# Mutating a nanobody against a MoaD/ThiS family protein

The binder covers a face of the target built from β-strands and neighboring loops, where leucines and phenylalanines lie among glycines and a few charged side chains. The target is a MoaD/ThiS family protein from the TACK group of archaea, and the binder is a nanobody. All structures and binding outcomes here are predicted by modeling, not measured.

Target sequence: MQVKVRAFGELAKVLGREITLDVPTGSTVGDLLAKLGKGEKLVWEAASGDYQEQRLIILLGGLNIQFLNKEKTKLNDGDTVSLLPPAGGG

Starting binder: QVQLQESGGGLVQAGGSLRLSCAVSGITVSIYATYWYRQAPGKQRELVAIILSNGSPYYADSAKGRFTISRDNTKNTVYLQMDNLKPEDTAVYYCNAERRSANYWGQGTQVTVSS

Here is the predicted structure of the unmutated complex.
């Protein structure tokens, strides 16, 4: 299935502003982050959950995953995941 | 049918202020994330601000300290207050509402900041 990743701020510089990825059907947000994090330390640290500046906001179609099933939130075909780094000082 | 209508753009001198409105019909805007983007000629569209469904704001670095996003649920409208405007803020400003697979865009409003 295809999902779109939108990255902002510093993440956009390493991931690009928007990329489309193919992931297996049944993949979660956590699976997506792990795939992205293999090539990028900042994304990997956010995906592992113990990043010193833990203010990365992850939206699934505009919904903060903290109010869903967090990293275990299932993806659907055509979903958009937005990665928002810390604003200001971060 | 969903409509997002931006307004409040125009010509303003540097240092001035504008308040943009995104009037929304056909959906309840408060259950969506609402984004303000801008696009200057020859540049890529860039994020300015987000207001999440719970009312929490997020600002791009270019907007911090100068712009304020807000929402009036009784008017189903999202605002962008822009203060201390600079010529580099000149762009077409777009509002965008997103919830899961639902994604709606306005047509944009021109903001021009003269020196």
């Amino acid at each position: 299935m295809q999902v779109k990743v939108r990255a902002f701020g510093e993440l956009a510089k390493v991931l690009g502003r928007e990329i489309t990825l193919d992931v297996p059907t049944g993949s979660t947000v956590g699976d997506l982050l792990a795939k992205l994090g293999k090539g990028e330390k900042l994304v990997w640290e956010a995906a592992s959950g113990d990043y010193q500046e833990q203010r990365l906001i992850i939206l699934l179609g505009g919904l903060n995953i903290q109010f869903l099933n967090k990293e275990k939130t299932k993806l659907n075909d055509g979903d958009t995941v937005s990665l928002l780094p810390p604003a200001g000082g971060g | 049918q969903v409509q997002l209508q931006e307004s409040g753009g125009g010509l303003v001198q540097a240092g001035g202020s504008l308040r943009l409105s995104c009037a929304v019909s056909g959906i309840t805007v408060s259950i969506y994330a609402t984004y303000w983007y801008r696009q200057a000629p020859g540049k890529q569209r860039e994020l300015v601000a987000i207001i999440l469904s719970n009312g929490s704001p997020y600002y791009a670095d270019s907007a911090k300290g100068r712009f304020t996003i807000s929402r009036d649920n009784t008017k189903n409208t999202v605002y962008l207050q822009m203060d201390n405007l600079k010529p580099e803020d000149t762009a077409v400003y777009y509002c965008n509402a997103e919830r899961r697979s639902a994604n709606y865009w306005g047509q944009g409003t021109q903001v021009t900041v003269s020196s």

Numbering is sequential along each chain and follows no antibody scheme. Residues belong to the binder unless assigned to the target. Each step mutates the running best, initially the starting binder.

## 1. Position 99

Tyrosine in place of Arg99, in CDR3, likely disfavors complex formation strongly. Arg99 lies against target Leu63 and forms a backbone-to-backbone hydrogen bond with target Gly61. The variant yields no reliable complex, perhaps because a rigid ring fits poorly beside this target loop.

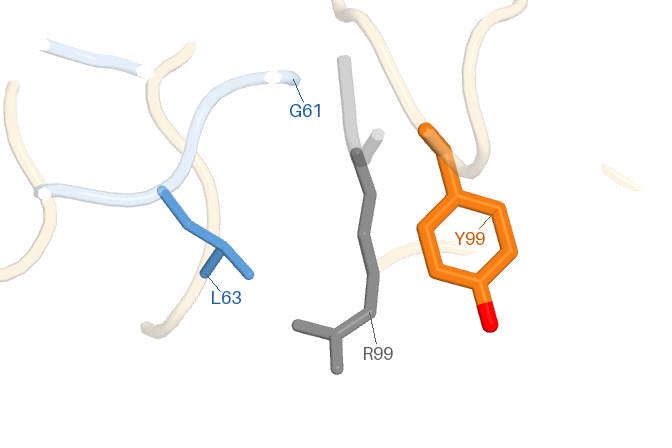
Tyrosine in place of Arg99 near target Gly61 and Leu63, with the old side chain gray, the new one orange and target residues blue. Only one of the repeated predictions is pictured each time, with dashes for its possible hydrogen bonds; a bond that most other predictions lack is treated as absent in the text.

## 2. Position 52

Valine in place of Leu52, in CDR2, may render the binder far less potent than the running best. Leu52 rests on target Leu59, whereas the variant cannot be placed with confidence. The shorter valine plausibly fails to reach this hydrophobic partner.

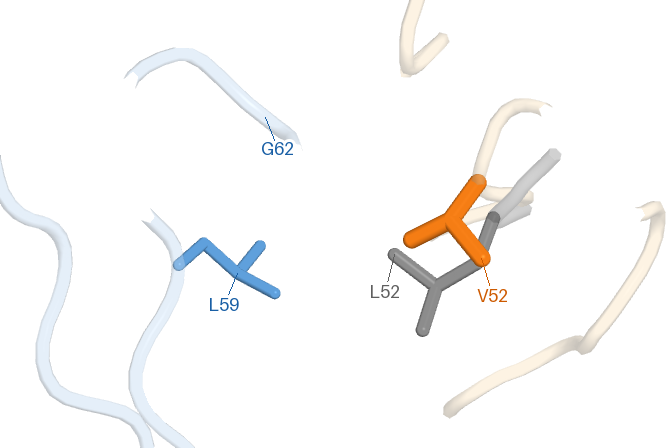
Valine in place of Leu52, with target Leu59 and Gly62.

## 3. Position 33

Carrying lysine in place of Ala33, in CDR1, the binder is probably much weaker than the running best. Ala33 sits against target Gly62, and the variant has no dependable binding mode. Such a close approach to the target backbone presumably leaves no room for a long, charged side chain.

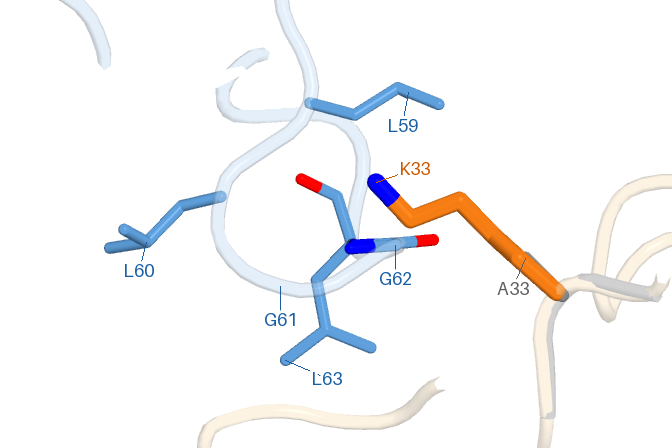
Lysine in place of Ala33, laid onto the earlier design's pose, with target Leu59 through Leu63.

## 4. Position 103

With glutamate in place of Asn103, in CDR3, the complex is predicted to be tighter than that of the running best. Asn103 has no stable partner, while glutamate forms a salt bridge with target Arg6. Tyr58 also gains contact with target Ile57. These gains appear to outweigh the loss of hydrogen bonds from Tyr35 and Tyr37 to target Arg6, and from Arg99 to target Gly61. The mutation is carried forward.

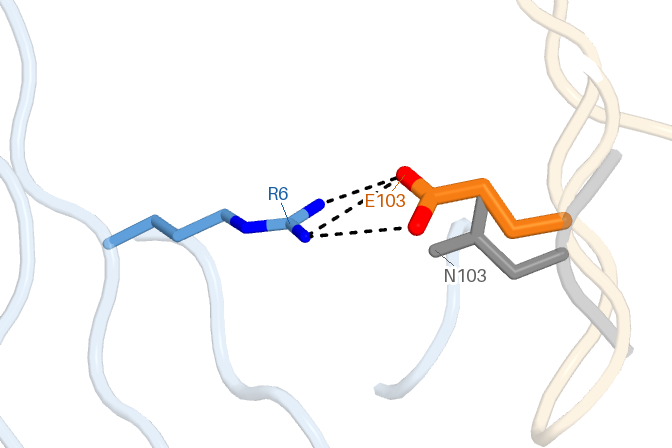
Glutamate in place of Asn103, with target Arg6.

## 5. Position 54

Arginine in place of Asn54, in CDR2, gives an interface likely about as good as that of the running best. Asparagine only grazes target Phe67, while arginine lies against it. The added contact brings no clear benefit, and Asn54 stays.

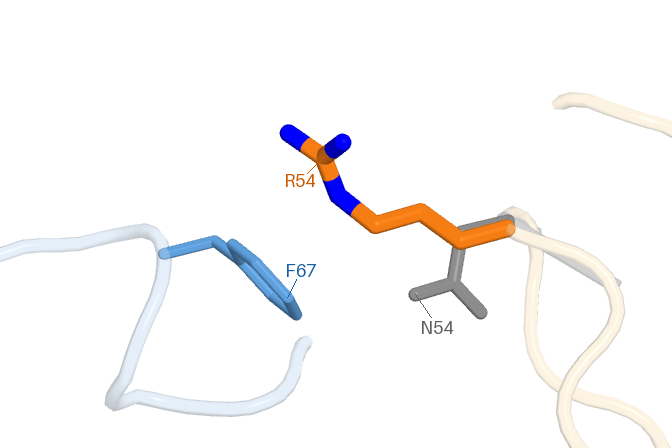
Arginine in place of Asn54, with target Phe67.

## 6. Position 98

Glutamine in place of Glu98, in CDR3, likely works strongly against complex formation. Glutamine keeps the contact with target Gly61 but loses the salt bridge to target Arg6, even as Arg99 regains its backbone hydrogen bond. Since the two side chains are similar in shape, the lost charge probably contributes.

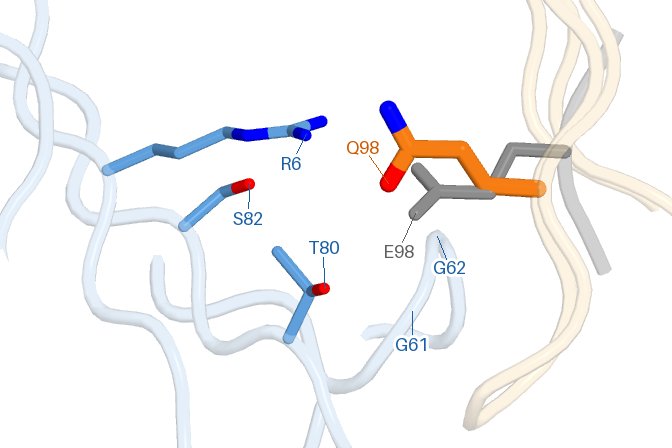
Glutamine in place of Glu98, with target Arg6, Gly61, Gly62, Thr80 and Ser82.

## 7. Position 58

Methionine in place of Tyr58, in CDR2, may make the binder far less potent. Tyr58 covers target Ile57, Leu84 and Pro85 and hydrogen-bonds to that proline's backbone. No convincing complex emerges with methionine, which offers neither a flat ring nor a hydroxyl.

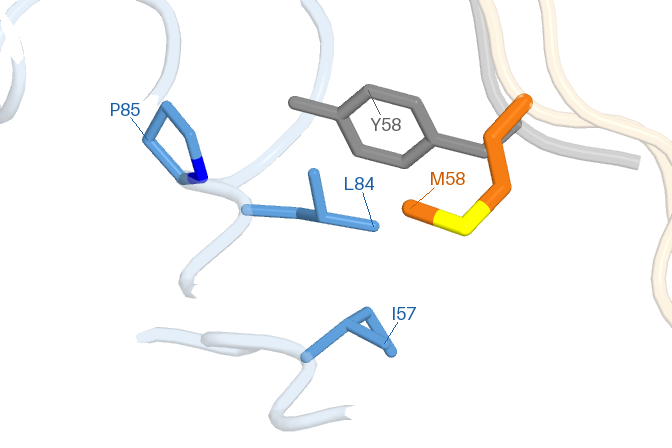
Methionine in place of Tyr58, with target Ile57, Leu84 and Pro85.

## 8. Position 99

Carrying asparagine in place of Arg99, the binder is probably stronger than the running best. At this stage arginine only brushes target Gly61 and Leu63, and asparagine brushes the glycine alone. The contacts do not explain the gain, although a compact polar residue may suit CDR3 better. Asn99 is carried forward.

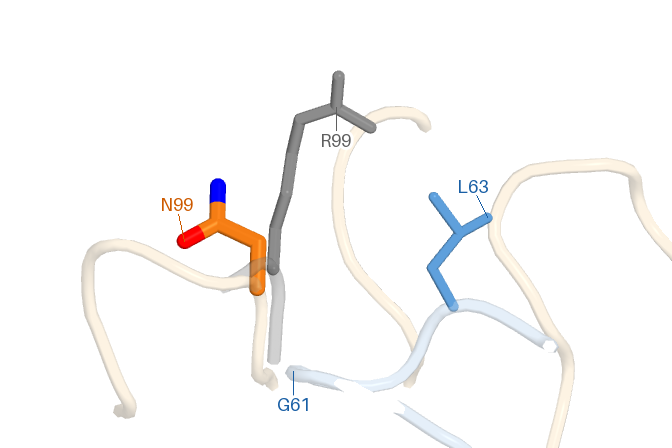
Asparagine in place of Arg99, with target Gly61 and Leu63.

## 9. Positions 53 and 54

With threonine in place of Ser53 and proline in place of Asn54, both in CDR2, the complex is expected to hold together more tightly. Threonine, like serine, only skims target Leu63. Proline turns a marginal contact with target Phe67 into packing against both that ring and target Leu63, and may also stiffen the loop. Neither mutation is tested alone, so the credit belongs to the pair, and both are kept.

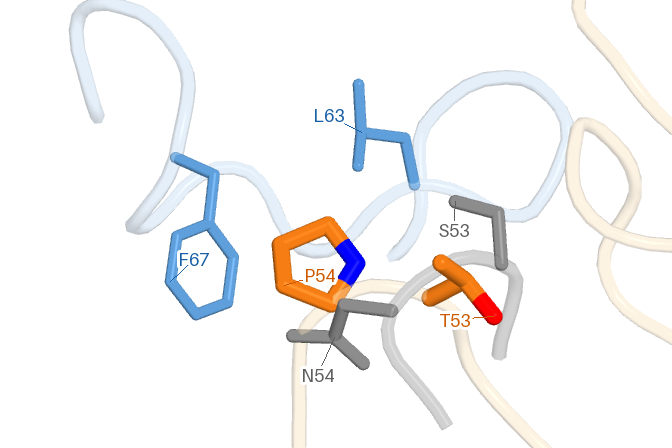
Threonine in place of Ser53 and proline in place of Asn54, with target Leu63 and Phe67.

## 10. Position 58

Valine in place of Tyr58 gives an interface likely worse than that of the running best. Tyrosine now spans target Ile57, Leu84 and Ala87 while bonding to the backbone of target Pro85. Valine scarcely reaches the first two and loses the rest, suggesting that it is too small for this patch.

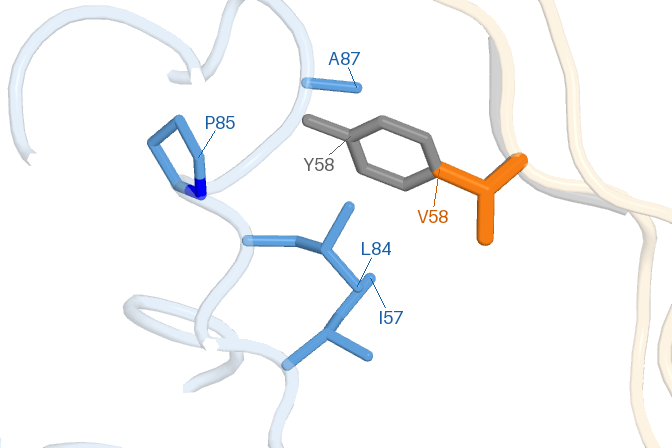
Valine in place of Tyr58, with target Ile57, Leu84, Pro85 and Ala87.

## 11. Position 58

Arginine in place of Tyr58 likely disfavors complex formation by a wide margin. It retains the hydrogen bond to target Pro85 and contacts target Pro86 and Ala87, but leaves target Ile57 and Leu84. Elsewhere, Gln44 loses target Arg17 and Glu98 gains target Gly62. The hydrogen bond seems insufficient without the hydrophobic packing.

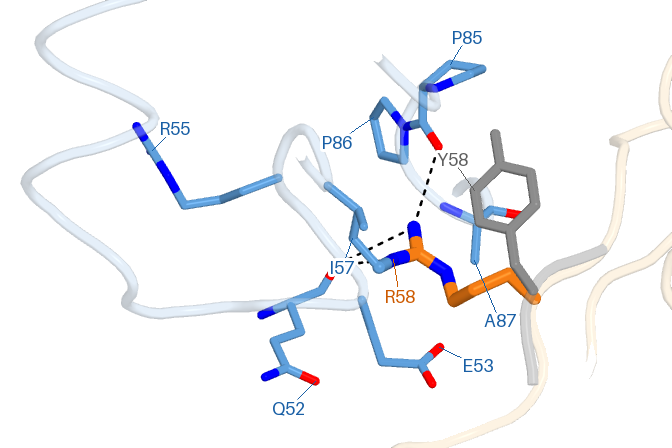
Arginine in place of Tyr58, with target residues including Ile57, Pro85, Pro86 and Ala87.

## 12. Position 99

Glycine in place of Asn99 may render the binder less potent. Both residues make only faint contact with target Gly61, yet the binder shifts. Ile31 and Tyr32 gain contacts among target Gly62, Leu63 and Phe67, while Tyr37, Gln44 and Tyr58 lose target Phe8, Arg17 and Ile57, respectively. Position 99 may therefore act through loop shape, which glycine would loosen.

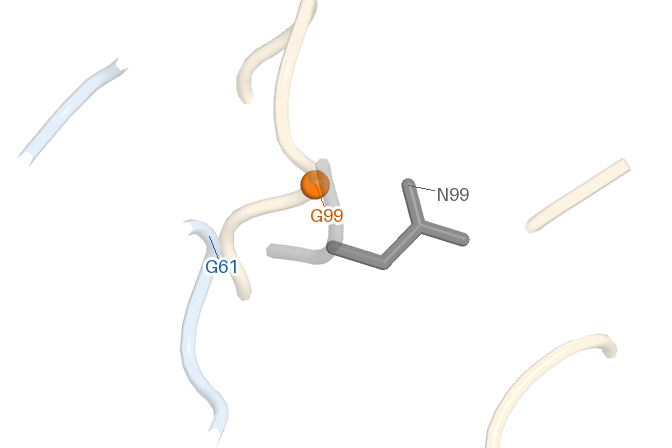
Glycine in place of Asn99, with target Gly61.

## 13. Positions 58 and 98

Carrying phenylalanine in place of Tyr58 and leucine in place of Glu98, the binder is probably weaker than the running best. Phenylalanine keeps target Ile57 and Leu84 but loses target Ala87 and, lacking a hydroxyl, the bond to target Pro85. Leucine keeps target Gly61 and adds target Thr80. Tyr35 gains a hydrogen bond to target Ser82, and Arg100 loses packing against target Asp79. The cost cannot be assigned to either mutation.

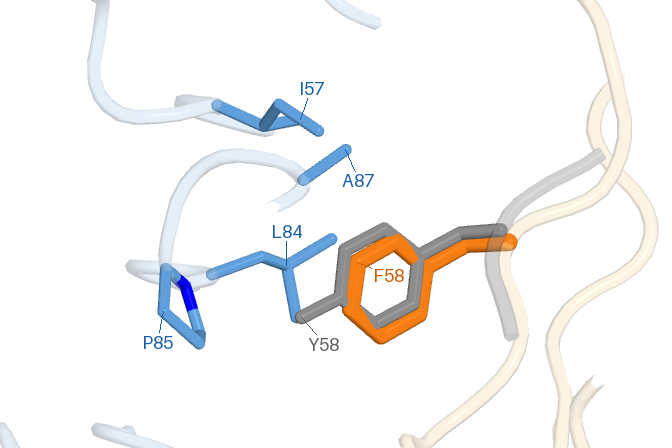
Phenylalanine in place of Tyr58, with target Ile57, Leu84, Pro85 and Ala87.

## 14. Position 100

With tyrosine in place of Arg100, in CDR3, the modeled complex is far less tight. Arginine lies against target Leu60, forms a salt bridge with target Asp79 and hydrogen-bonds to the backbone of target Lys74. Tyrosine keeps only the leucine contact and adds hydrogen bonds to target Gly61 (backbone to backbone) and Asn76. These neutral bonds apparently cannot replace the charge pair.

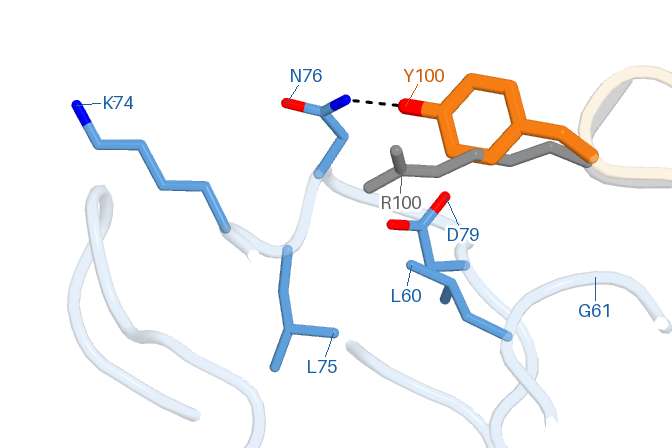
Tyrosine in place of Arg100, with target Leu60, Gly61, Lys74, Asn76 and Asp79.

## 15. Positions 53 and 103

Tyrosine in place of Thr53 with aspartate in place of Glu103 gives an interface likely on a par with that of the running best. Tyrosine trades a slight contact with target Leu63 for packing against target Phe67, while the shorter aspartate loses the salt bridge to target Arg6. The binder shifts, bringing Ile31 and Tyr32 onto the target's Gly62–Leu63 segment and giving up contacts with target Phe8, Arg17 and Leu59. Gains and losses may cancel, and neither mutation is kept.

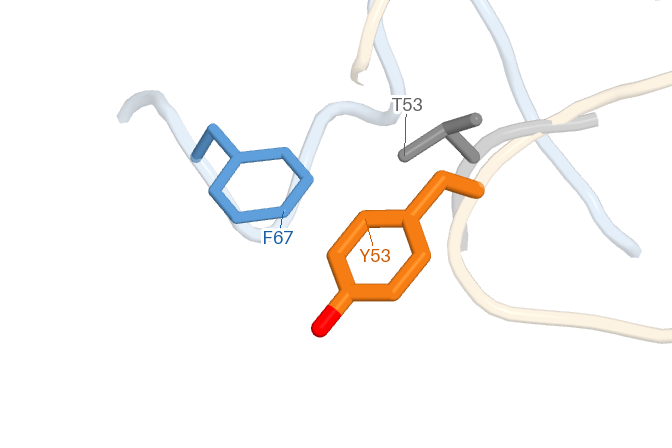
Tyrosine in place of Thr53, with target Phe67 and the old binder laid onto the new pose.

## 16. Positions 35 and 52

Asparagine in place of Tyr35, in CDR1, together with valine in place of Leu52 likely disfavors complex formation heavily. Position 35 loses its light contacts with target Leu59, Gly62 and Ser82, and position 52 loses target Leu59, merely grazing target Gly62. Glu98 gains a hydrogen bond to that glycine, but Tyr58 and Arg100 each lose some packing. Valine alone is already unfavorable in step 2, so the asparagine's share is unclear.

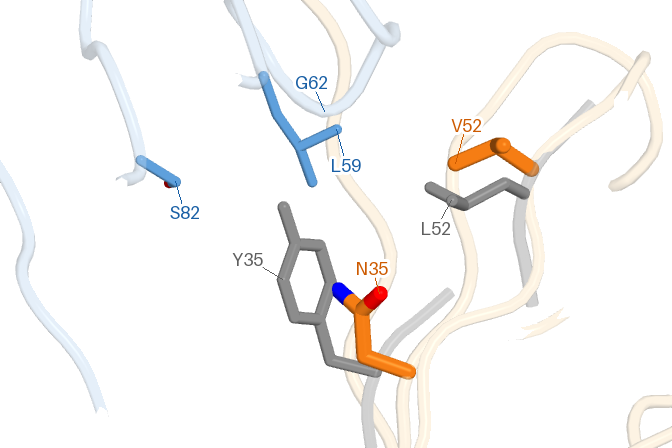
Asparagine in place of Tyr35 and valine in place of Leu52, with target Leu59, Gly62 and Ser82.

## 17. Positions 54 and 100

Leucine in place of Pro54 with serine in place of Arg100 may leave the binder far less potent. The original residues engage target Leu63 and Phe67, and target Leu60, Lys74 and Asp79, respectively. The variant's placement is too uncertain to assign contacts. Losing the arginine's charge is a plausible cause, as in step 14, but leucine may contribute.

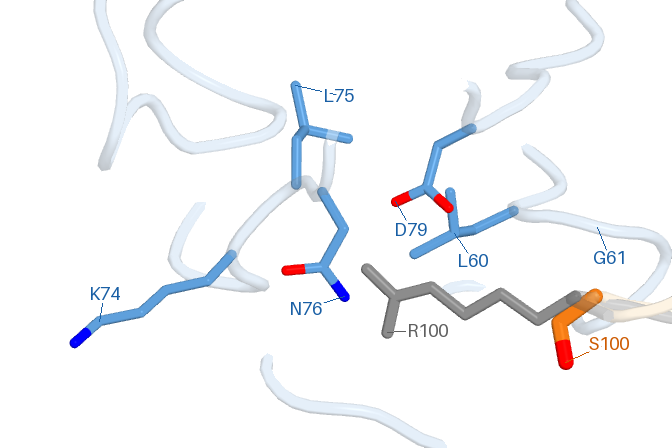
Serine in place of Arg100, with target Leu60, Gly61, Lys74, Asn76 and Asp79.

## 18. Position 35

Carrying glycine in place of Tyr35, the binder is probably much weaker. The slight contacts with target Leu59, Gly62 and Ser82 disappear, and Ile50 loses target Leu84. The penalty exceeds what those contacts suggest, so the ring may fill space and brace its neighbors.

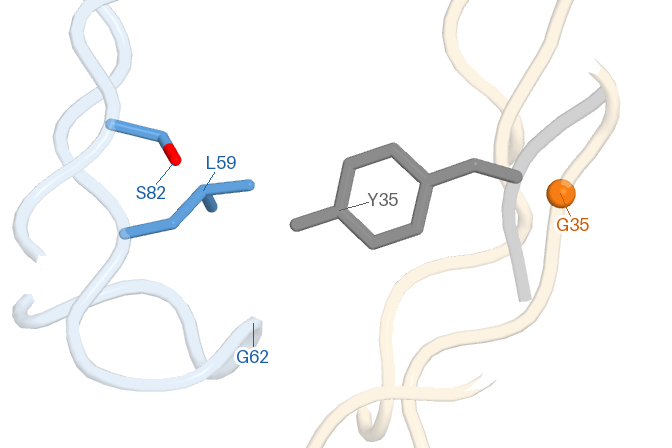
Glycine in place of Tyr35, with target Leu59, Gly62 and Ser82.

## 19. Position 50

With alanine in place of Ile50, in CDR2, the complex is predicted to be less tight than that of the running best. Isoleucine rests on target Leu84, whereas alanine has no lasting contact. Thr53 gains hydrogen bonds to the backbone of target Gly62, and Glu98 settles against it, but these apparently do not repay the lost hydrophobic contact.

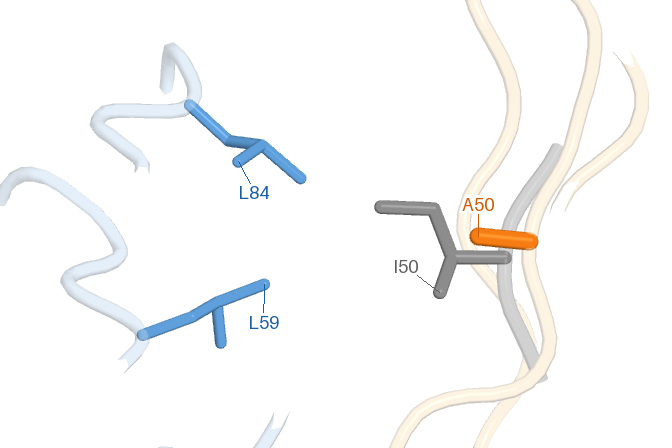
Alanine in place of Ile50, with target Leu59 and Leu84.

## The best design and what the target favors

The best design is that of step 9, carrying Thr53, Pro54, Asn99 and Glu103. It is predicted to bind far better than the starting binder, with a confidently modeled interface.

Final binder: QVQLQESGGGLVQAGGSLRLSCAVSGITVSIYATYWYRQAPGKQRELVAIILTPGSPYYADSAKGRFTISRDNTKNTVYLQMDNLKPEDTAVYYCNAENRSAEYWGQGTQVTVSS

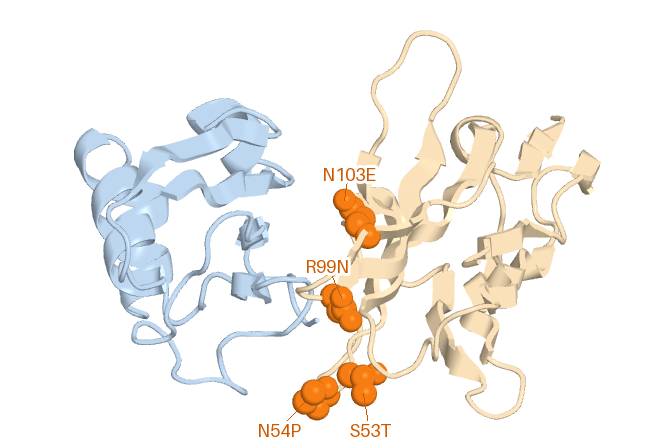
The whole final complex, with the target pale blue, the binder pale orange and side chains that differ from the start as orange spheres.

The predictions favor substantial hydrophobic side chains over the target's strands: Leu52 on target Leu59, Ile50 on target Leu84, and Tyr58 across target Ile57, Leu84 and Ala87, with a hydrogen bond to target Pro85. Tyr35 appears to support this patch. Framework residues Tyr37 and Leu47 cover target Phe8, and Gln44 and Lys64 add further contacts, though none of these four is tested.

In CDR3, the predictions favor Arg100 opposite target Asp79 and Glu103 opposite target Arg6. Glutamate is also preferred at 98, although its own salt bridge is absent from the final model. Around the target's Gly61–Phe67 loop, they favor a small residue at 33, asparagine at 99, and Thr53 paired with Pro54.

The changes to avoid are shrinking positions 35, 50 or 52, replacing Tyr58, neutralizing 98 or 100, placing lysine at 33, and putting tyrosine or glycine at 99.